A nanobody against a DUF1844 domain-containing protein

The surface our nanobody covers is mostly helical, with an exposed phenylalanine, a glutamine among hydrophobic neighbours, and a glutamate where a helix gives way to a loop. It belongs to a DUF1844 domain-containing protein from Alphaproteobacteria. Every structure here, and every gain, loss or tie, is computed rather than measured.

Here is the target: MSPDSSNEPVDVRLTADEALVLFDLLSRWTEGADVARPTPEMFETSAEPIALVGLLSQLQKQLVAPFERDFAEQVDRARARLMASYGEDFQLGA

And here is the starting nanobody: QVKLEESGGGSVQAGGSLRLSCAASGHTFSNYFMGWFRQVPGKEREGVARIITLSGVTWYADSVRDRFTISQDNAKNTVYLQMNSLKLEDTAIYYCTLGSPSRGSGEKGMAVWGQGTQVTVSS

Co-folded model of the target and the binder:
């Protein structure tokens, strides 16, 4: 049995702001016991959090901002720019 | 509740090598910054090396790049700092630290600090 196309990498283009905000979100979801994160019932299967950890690992490999002294400010600015573009009240499924 | 146990400090002549170890005990998860800061008495602490335990991504201060190597053994919750080609200016107290990637790698983002170990480099 040969590997199918699902084993080939897929390149995804994110803006720097999107990448930073996703890094911050996914990092908080994967850190220590006392953080708010989605419950298992929000996922159809464990395949979904597995894919999210894979995305986080790729963001960790590509981003330098987490090592920079102004990281928190960079995240805040990235959030502000996204909200300015889409609205502070943007909701999934709205 | 996480504790850090440091070992491996000491005295060495310039050009020599030392290896620091830091074992995390308690309930840990797979996604942390671990690594070292160092401090010369009377001066500010500076970051030396970092590793993100989930991905293995590393970072080094410019002053130690290519001389120091940080690595991890996740089965033992332990990180290591191999320090080669040591210089007089590497003399400092070295603190193992553990922190959250969402808070960044700076001093303020580190939640747990080891007690520190002296590294002394002599001519």
């Amino acid at each position: 049995m040969s590997p199918d196309s699902s084993n080939e990498p897929v390149d995804v283009r994110l803006t720097a702001d999107e990448a930073l905000v996703l890094f911050d979100l996914l990092s908080r979801w994967t850190e220590g016991a006392d953080v708010a994160r989605p419950t298992p019932e929000m996922f159809e299967t464990s395949a979904e959090p597995i894919a999210l950890v894979g995305l986080l690992s790729q963001l960790q490999k590509q981003l330098v901002a987490p090592f920079e002294r102004d990281f928190a400010e960079q995240v805040d600015r990235a959030r502000a720019r996204l909200m300015a573009s889409y609205g502070e009240d943007f909701q999934l499924g709205a | 509740q996480v504790k850090l146990e440091e070992s491996g400090g000491g005295s060495v002549q310039a050009g020599g090598s030392l290896r620091l170890s830091c074992a995390a005990s308690g309930h840990t998860f797979s996604n942390y910054f671990m690594g070292w800061f160092r401090q010369v008495p009377g001066k500010e602490r500076e970051g030396v090396a970092r590793i993100i335990t989930l991905s293995g991504v590393t970072w080094y201060a410019d002053s130690v790049r290519d001389r120091f190597t940080i690595s991890q053994d996740n089965a033992k919750n332990t990180v290591y700092l191999q320090m080669n080609s040591l210089k007089l200016e590497d003399t400092a107290i070295y603190y193992c630290t553990l922190g959250s990637p969402s808070r960044g790698s700076g001093e303020k983002g580190m939640a747990v600090w080891g007690q520190g170990t002296q590294v002394t480099v002599s001519s």

We number sequentially along each chain, without an antibody scheme. In the binder's CDR1, N31 hydrogen-bonds to target T30 and Q60, while F33 rests on target P66 and F67. CDR2 covers the target helix from V53 to K61 and also meets F67. In CDR3, S100, P101 and S102 gather around target E31, and S105 bonds to the backbone of target P66. This design is our first lead.

We begin with W59R/S100T/S102L, and the predicted verdict is a badly impaired binder. In the lead, W59 lies against target F67, and both serines hydrogen-bond to target E31. The variant cannot be placed reliably on the target. Disturbing an aromatic contact and a polar cluster together may be too much, so we keep the starting design.

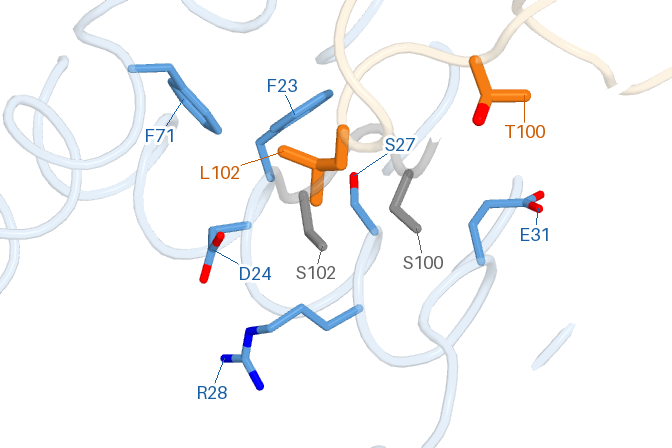
S102L and S100T near target R28 and E31, with old side chains in gray, new ones in orange and target residues in blue. Throughout, dashed lines are the polar contacts of just the one model drawn; the description keeps to bonds found in a majority of the models.

Looking at Y32Q/I52A, the computed verdict is neutral. Binder position 32 only grazes the target, before and after. Alanine gives up most of the packing that I52 has against target Q60 and F67, and binder S100 loses its hydrogen bond to target E31. Apparently these contacts are dispensable here, but nothing is gained and the lead stays.

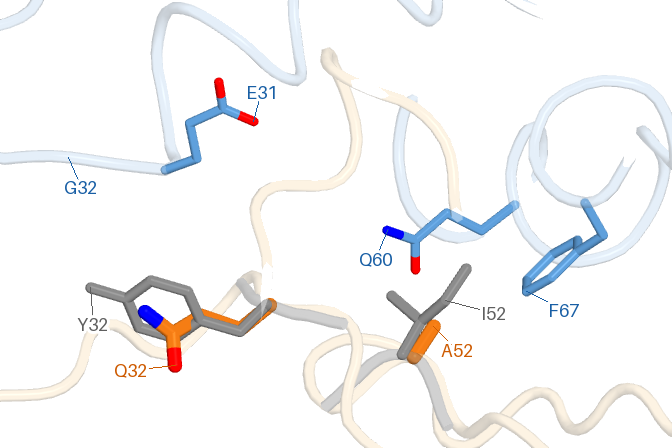
I52A and Y32Q with target E31, G32, Q60 and F67.

Here's my read on V57T/S100R: a predicted gain in affinity. Threonine, similar in shape to valine, stays on target F67 and touches Q60 in place of K61. Arginine gives up the serine's hydrogen bond to target E31, still lies against that residue, and reaches target D34 to form a salt bridge. That charge pairing is an attractive explanation, although the changes are not separated. Both go into the current lead.

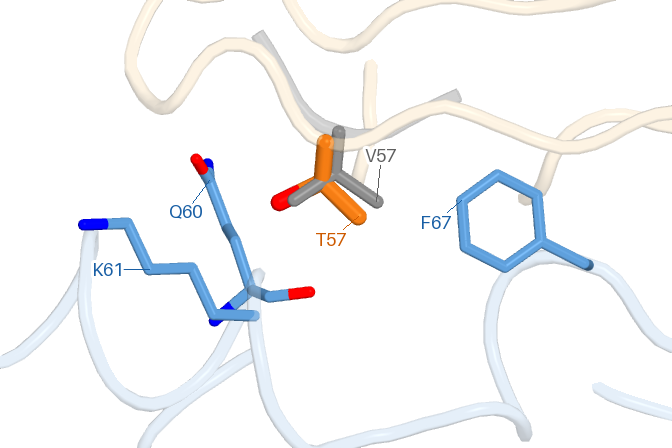
V57T beside target Q60, K61 and F67.

Consider R50K/S55R/G104P, which is expected to worsen binding greatly. Binder R50 and G104 only brush the target, but S55 nestles among target S57, Q60 and K61, bonding to Q60. No dependable bound arrangement emerges for the variant. Arginine may not fit the serine's space, and proline may restrict a loop that needs glycine's flexibility.

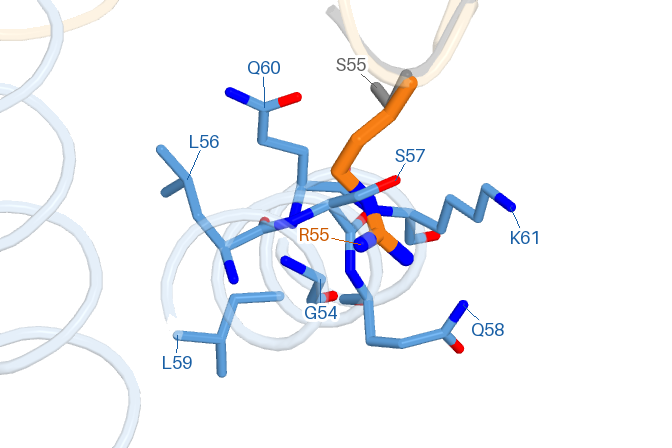
S55R, overlaid on the lead's pose, with target S57, Q60 and K61.

Introducing F33H/S102V/S105D will, by prediction, sharply lower binding. In the lead, F33 and S105 both contact target P66 and F67, while S102 bonds to target E31. The variant's position is uncertain, so we can only infer the cause. Valine has no hydroxyl to offer the glutamate, and the other changes bring polarity and charge to a hydrophobic patch.

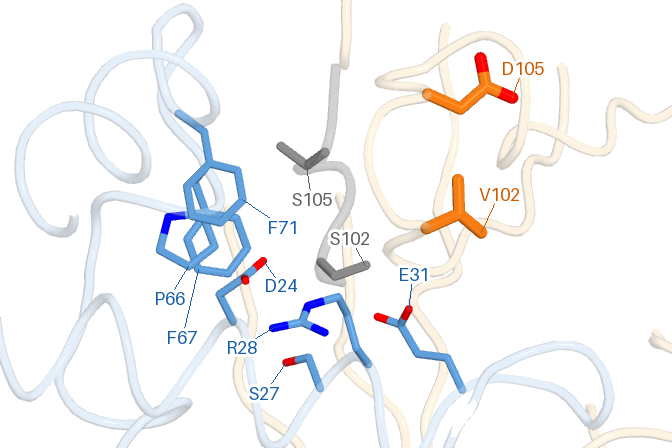
S102V and S105D, overlaid on the lead's pose, with target E31, P66 and F67.

In the modelled complex, S55T/S102K/S105R is strongly affinity-reducing. These three serines hydrogen-bond to target Q60, E31 and the P66 backbone, respectively, and their replacements yield no trustworthy structure of the complex. You might expect lysine to suit a glutamate, but close hydrogen bonds may leave little room for longer side chains, whatever their charge.

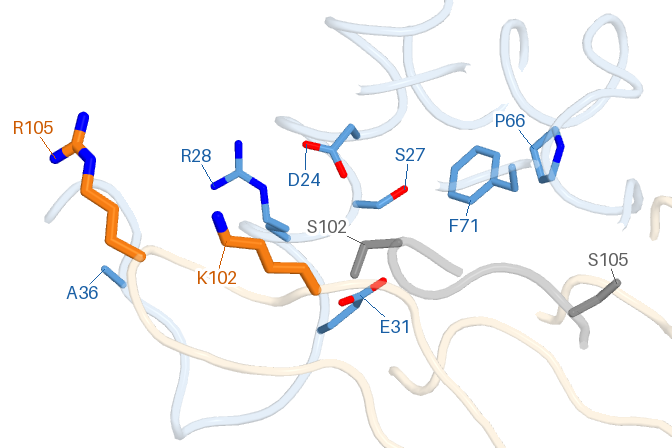
S102K and S105R, overlaid on the lead's pose, with target D24, E31 and P66.

Next comes L54T/T57K/P101A. The computed verdict: a much poorer binder. The lead's L54 covers target V53, L56 and Q60, its T57 meets target Q60 and F67, and its P101 leans on target E31. We have no reliable contacts for the variant. Plausibly, two changes remove useful nonpolar surface while the lysine brings a like charge near target K61.

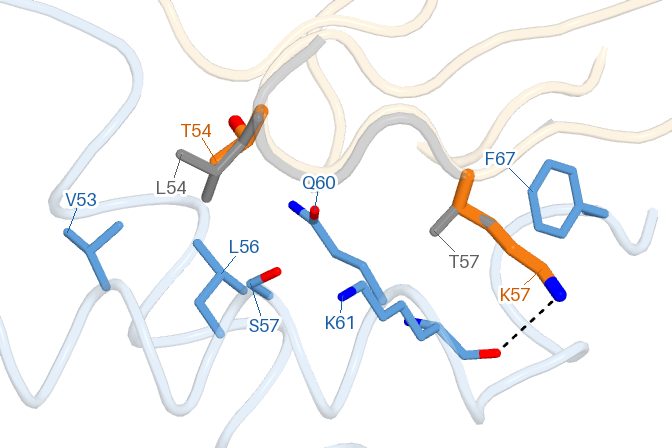
T57K and L54T with target V53, L56, Q60, K61 and F67.

For I52W/L54I, the binding prediction is very unfavorable. Binder I52 sits against target Q60 and F67, with binder L54 on the helix alongside. Both positions stay hydrophobic, yet the variant finds no convincing fit. Shape may be the issue: tryptophan is far bulkier, and isoleucine branches closer to the backbone than leucine does.

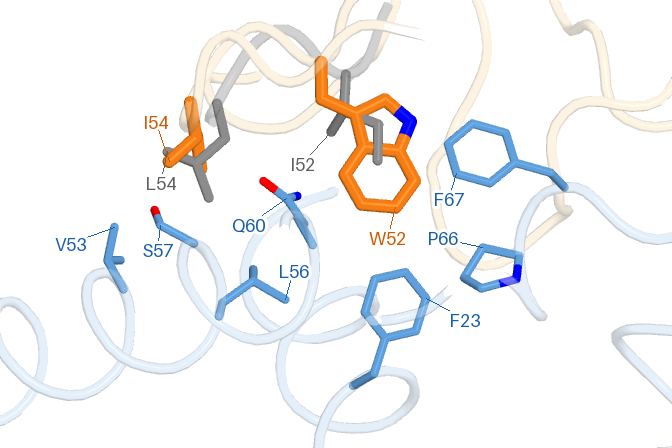
I52W and L54I with target V53, L56, Q60 and F67.

My read on R100K/P101E/S102E is a large predicted loss of affinity. All three original residues contact target E31, and R100 also pairs with target D34. Where the variant would sit is unclear. Lysine preserves the positive charge, but two new glutamates facing an acidic surface would probably be repelled. The current lead is still V57T/S100R.

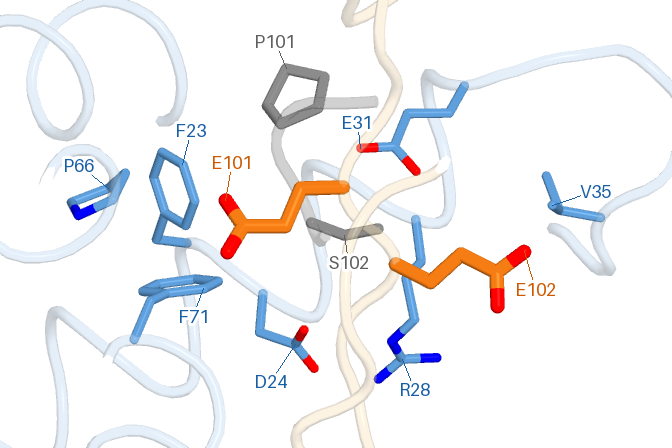
P101E and S102E, overlaid on the lead's pose, with target D24, R28 and E31.

Now consider F29Q/I52L/G109D, which is expected to improve binding. Where F29 lies on target G32 and A33, glutamine lies on E31 and hydrogen-bonds to the G32 backbone, a sensible match for an exposed loop. Leucine keeps the contacts with target Q60 and F67, and binder position 109 has no lasting contact either way. Binder S105 loses its backbone-to-backbone bond with target P66 and its packing on F67. Glutamine is a plausible contributor, and all three changes are carried forward.

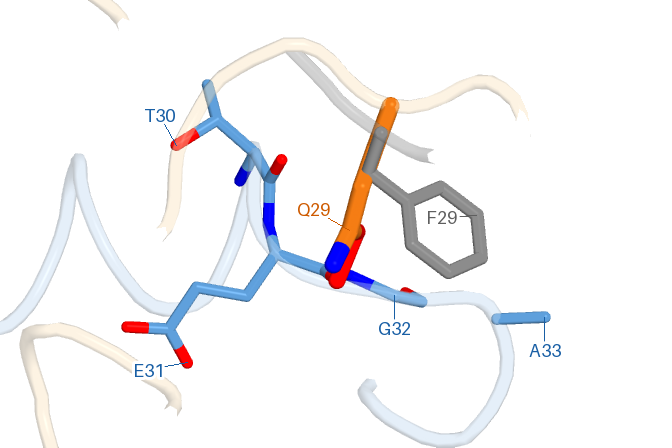
F29Q beside target T30, E31, G32 and A33.

Introducing Q29F/M110Y is predicted to lower binding. The restored phenylalanine returns to target G32 and A33 without the glutamine's hydrogen bond, and binder position 110 makes no steady contact. Binder Y32 gains a bond to the target E31 backbone, while binder S105 loses its remaining one to target P66. This strengthens the case for glutamine, though M110Y could act indirectly. We keep Q29.

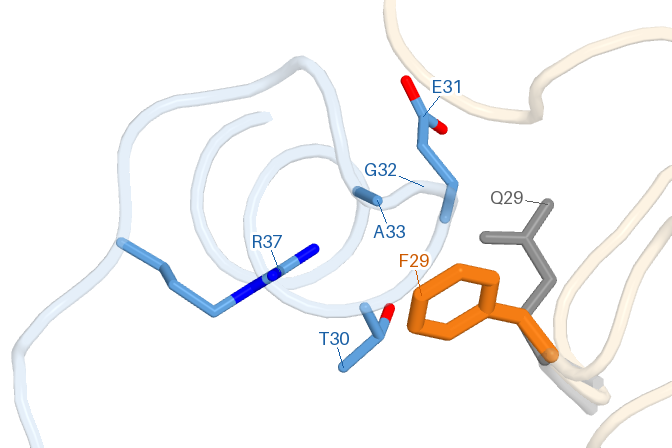
Q29F beside target E31, G32 and A33.

For the computed complex, Q29T/W59I/S102H is a heavily affinity-reducing set of changes. Locally, things look reasonable: threonine bonds to the backbone of target T30 instead of G32, isoleucine still touches target F67, and histidine keeps the bonds to target E31 while adding contact with R28. But binder R100 loses its salt bridge to target D34. Perhaps the larger histidine shifts CDR3, or isoleucine is a poor substitute for a broad aromatic face.

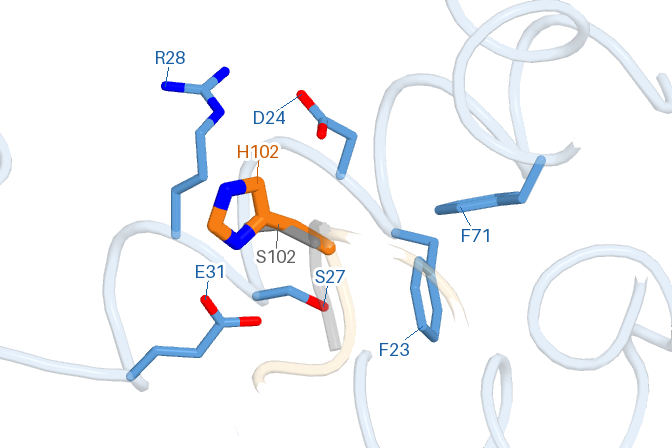
S102H with target S27, R28 and E31.

The next step is S55T/T57Q/S102R, and its modelled verdict is a severely impaired binder. In the lead, S55 and T57 both fit against target Q60 and K61, and S102 holds target E31. The variant has no well-defined placement. Every replacement is larger, so crowding is a reasonable guess, as it is for the earlier step containing S55T.

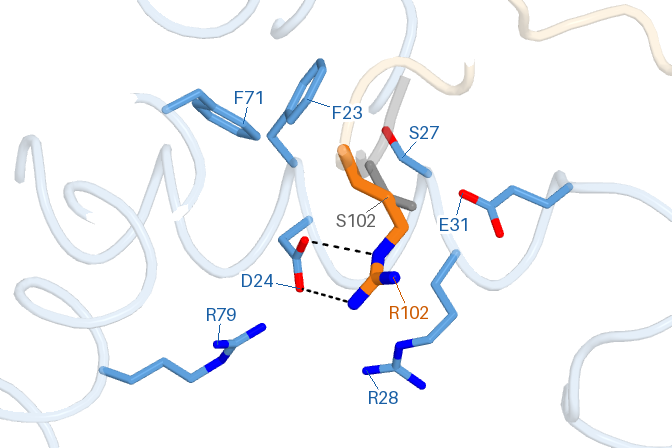
S102R with target D24, R28, E31 and F71.

Looking at L54I/S102D/G104L, the predicted verdict is strongly unfavorable. Binder L54 spans target V53, L56, S57 and Q60, binder S102 bonds to target E31, and binder G104 skims target P66 and F71. The new contacts cannot be established. Aspartate may repel E31, leucine may crowd the glycine's turn, and L54I now appears in a second losing combination.

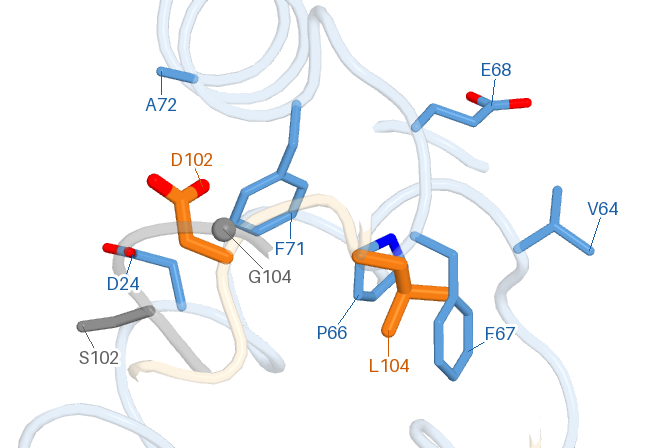
S102D and G104L, overlaid on the lead's pose, with target D24, P66 and F71.

Here's my read on N31Y/P101W: a steep drop in expected affinity. Tyrosine keeps hold of target T30, now backbone to backbone, but lacks the asparagine's bond to target Q60. Proline touches target F23 and E31, whereas tryptophan spreads over F23, P66, F67 and F71, with a backbone bond to E31. Meanwhile binder F33 comes off target P66 and F67, and binder T57 off target Q60. The big ring seems to win its contacts by displacing others.

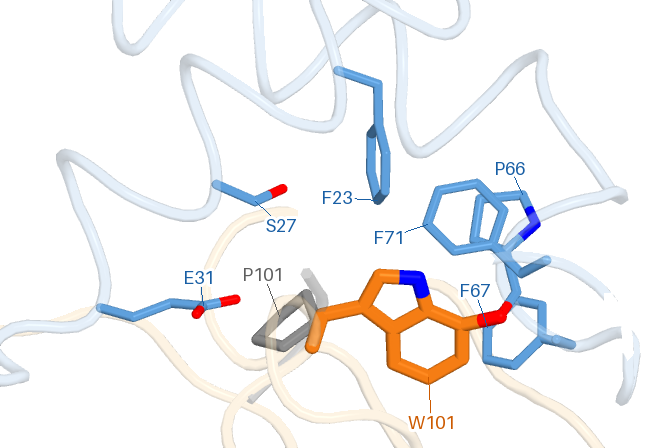
P101W among target F23, E31, P66, F67 and F71.

Consider S30Y/Y32S/F33M, which is computed to improve binding. Binder S30 has no steady contact, but tyrosine reaches target T30 and V53. Binder position 32 stays out of contact, and methionine keeps target F67 while letting go of P66. The tyrosine's added packing may explain the gain, though no variant tests it alone. All three changes join the lead.

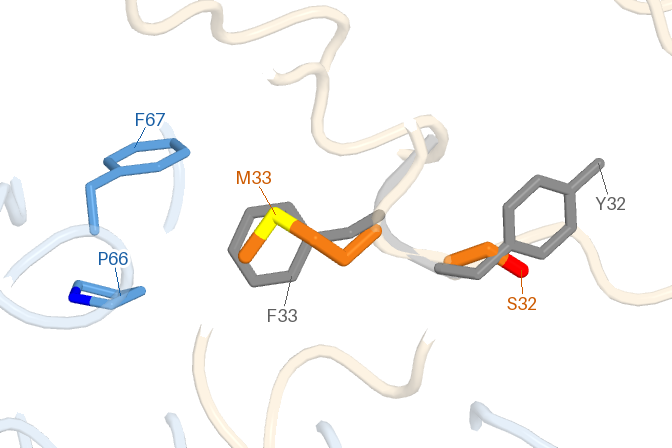
F33M and Y32S with target P66 and F67.

That gives us the best design overall, F29Q/S30Y/Y32S/F33M/I52L/V57T/S100R/G109D. It is predicted to bind far better than the start, and its interface is modelled with confidence.

Here is its sequence: QVKLEESGGGSVQAGGSLRLSCAASGHTQYNSMMGWFRQVPGKEREGVARILTLSGTTWYADSVRDRFTISQDNAKNTVYLQMNSLKLEDTAIYYCTLGRPSRGSGEKDMAVWGQGTQVTVSS

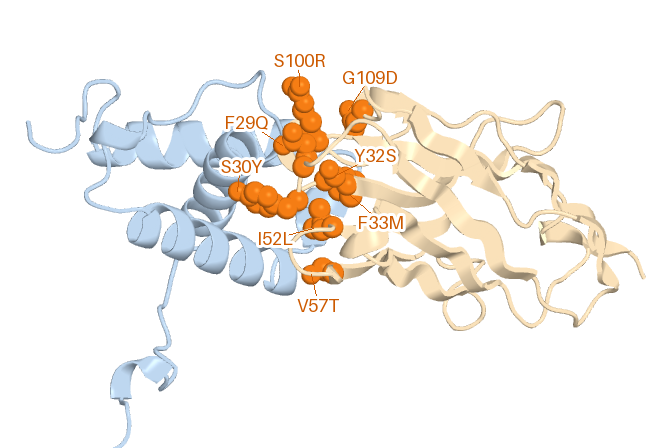
The whole final complex, with the target in pale blue, the binder in pale orange and side chains that differ from the start as orange spheres.

So what does this target want? Since the changes always come in groups, each preference is an inference. Around target F67, the predictions favor packing from binder M33, R50, L52, T57 and W59, with a small S105 bonding to the nearby target backbone. Around target Q60, they favor leucine at binder position 54 and compact hydrogen-bonding residues, N31 and S55. At the acidic patch, they favor binder R100 reaching target D34, with P101 and S102 against target E31. Nearby, they favor a polar glutamine at binder position 29 and an aromatic ring at 30.

What they disfavor is negative charge facing target E31, extra bulk at binder positions 55 and 101, a very large ring at 52, branching near the backbone at 54, and the loss of glycine at 104. Above all, they favor leaving binder S102 alone: every combination that replaces this serine is predicted to bind far worse.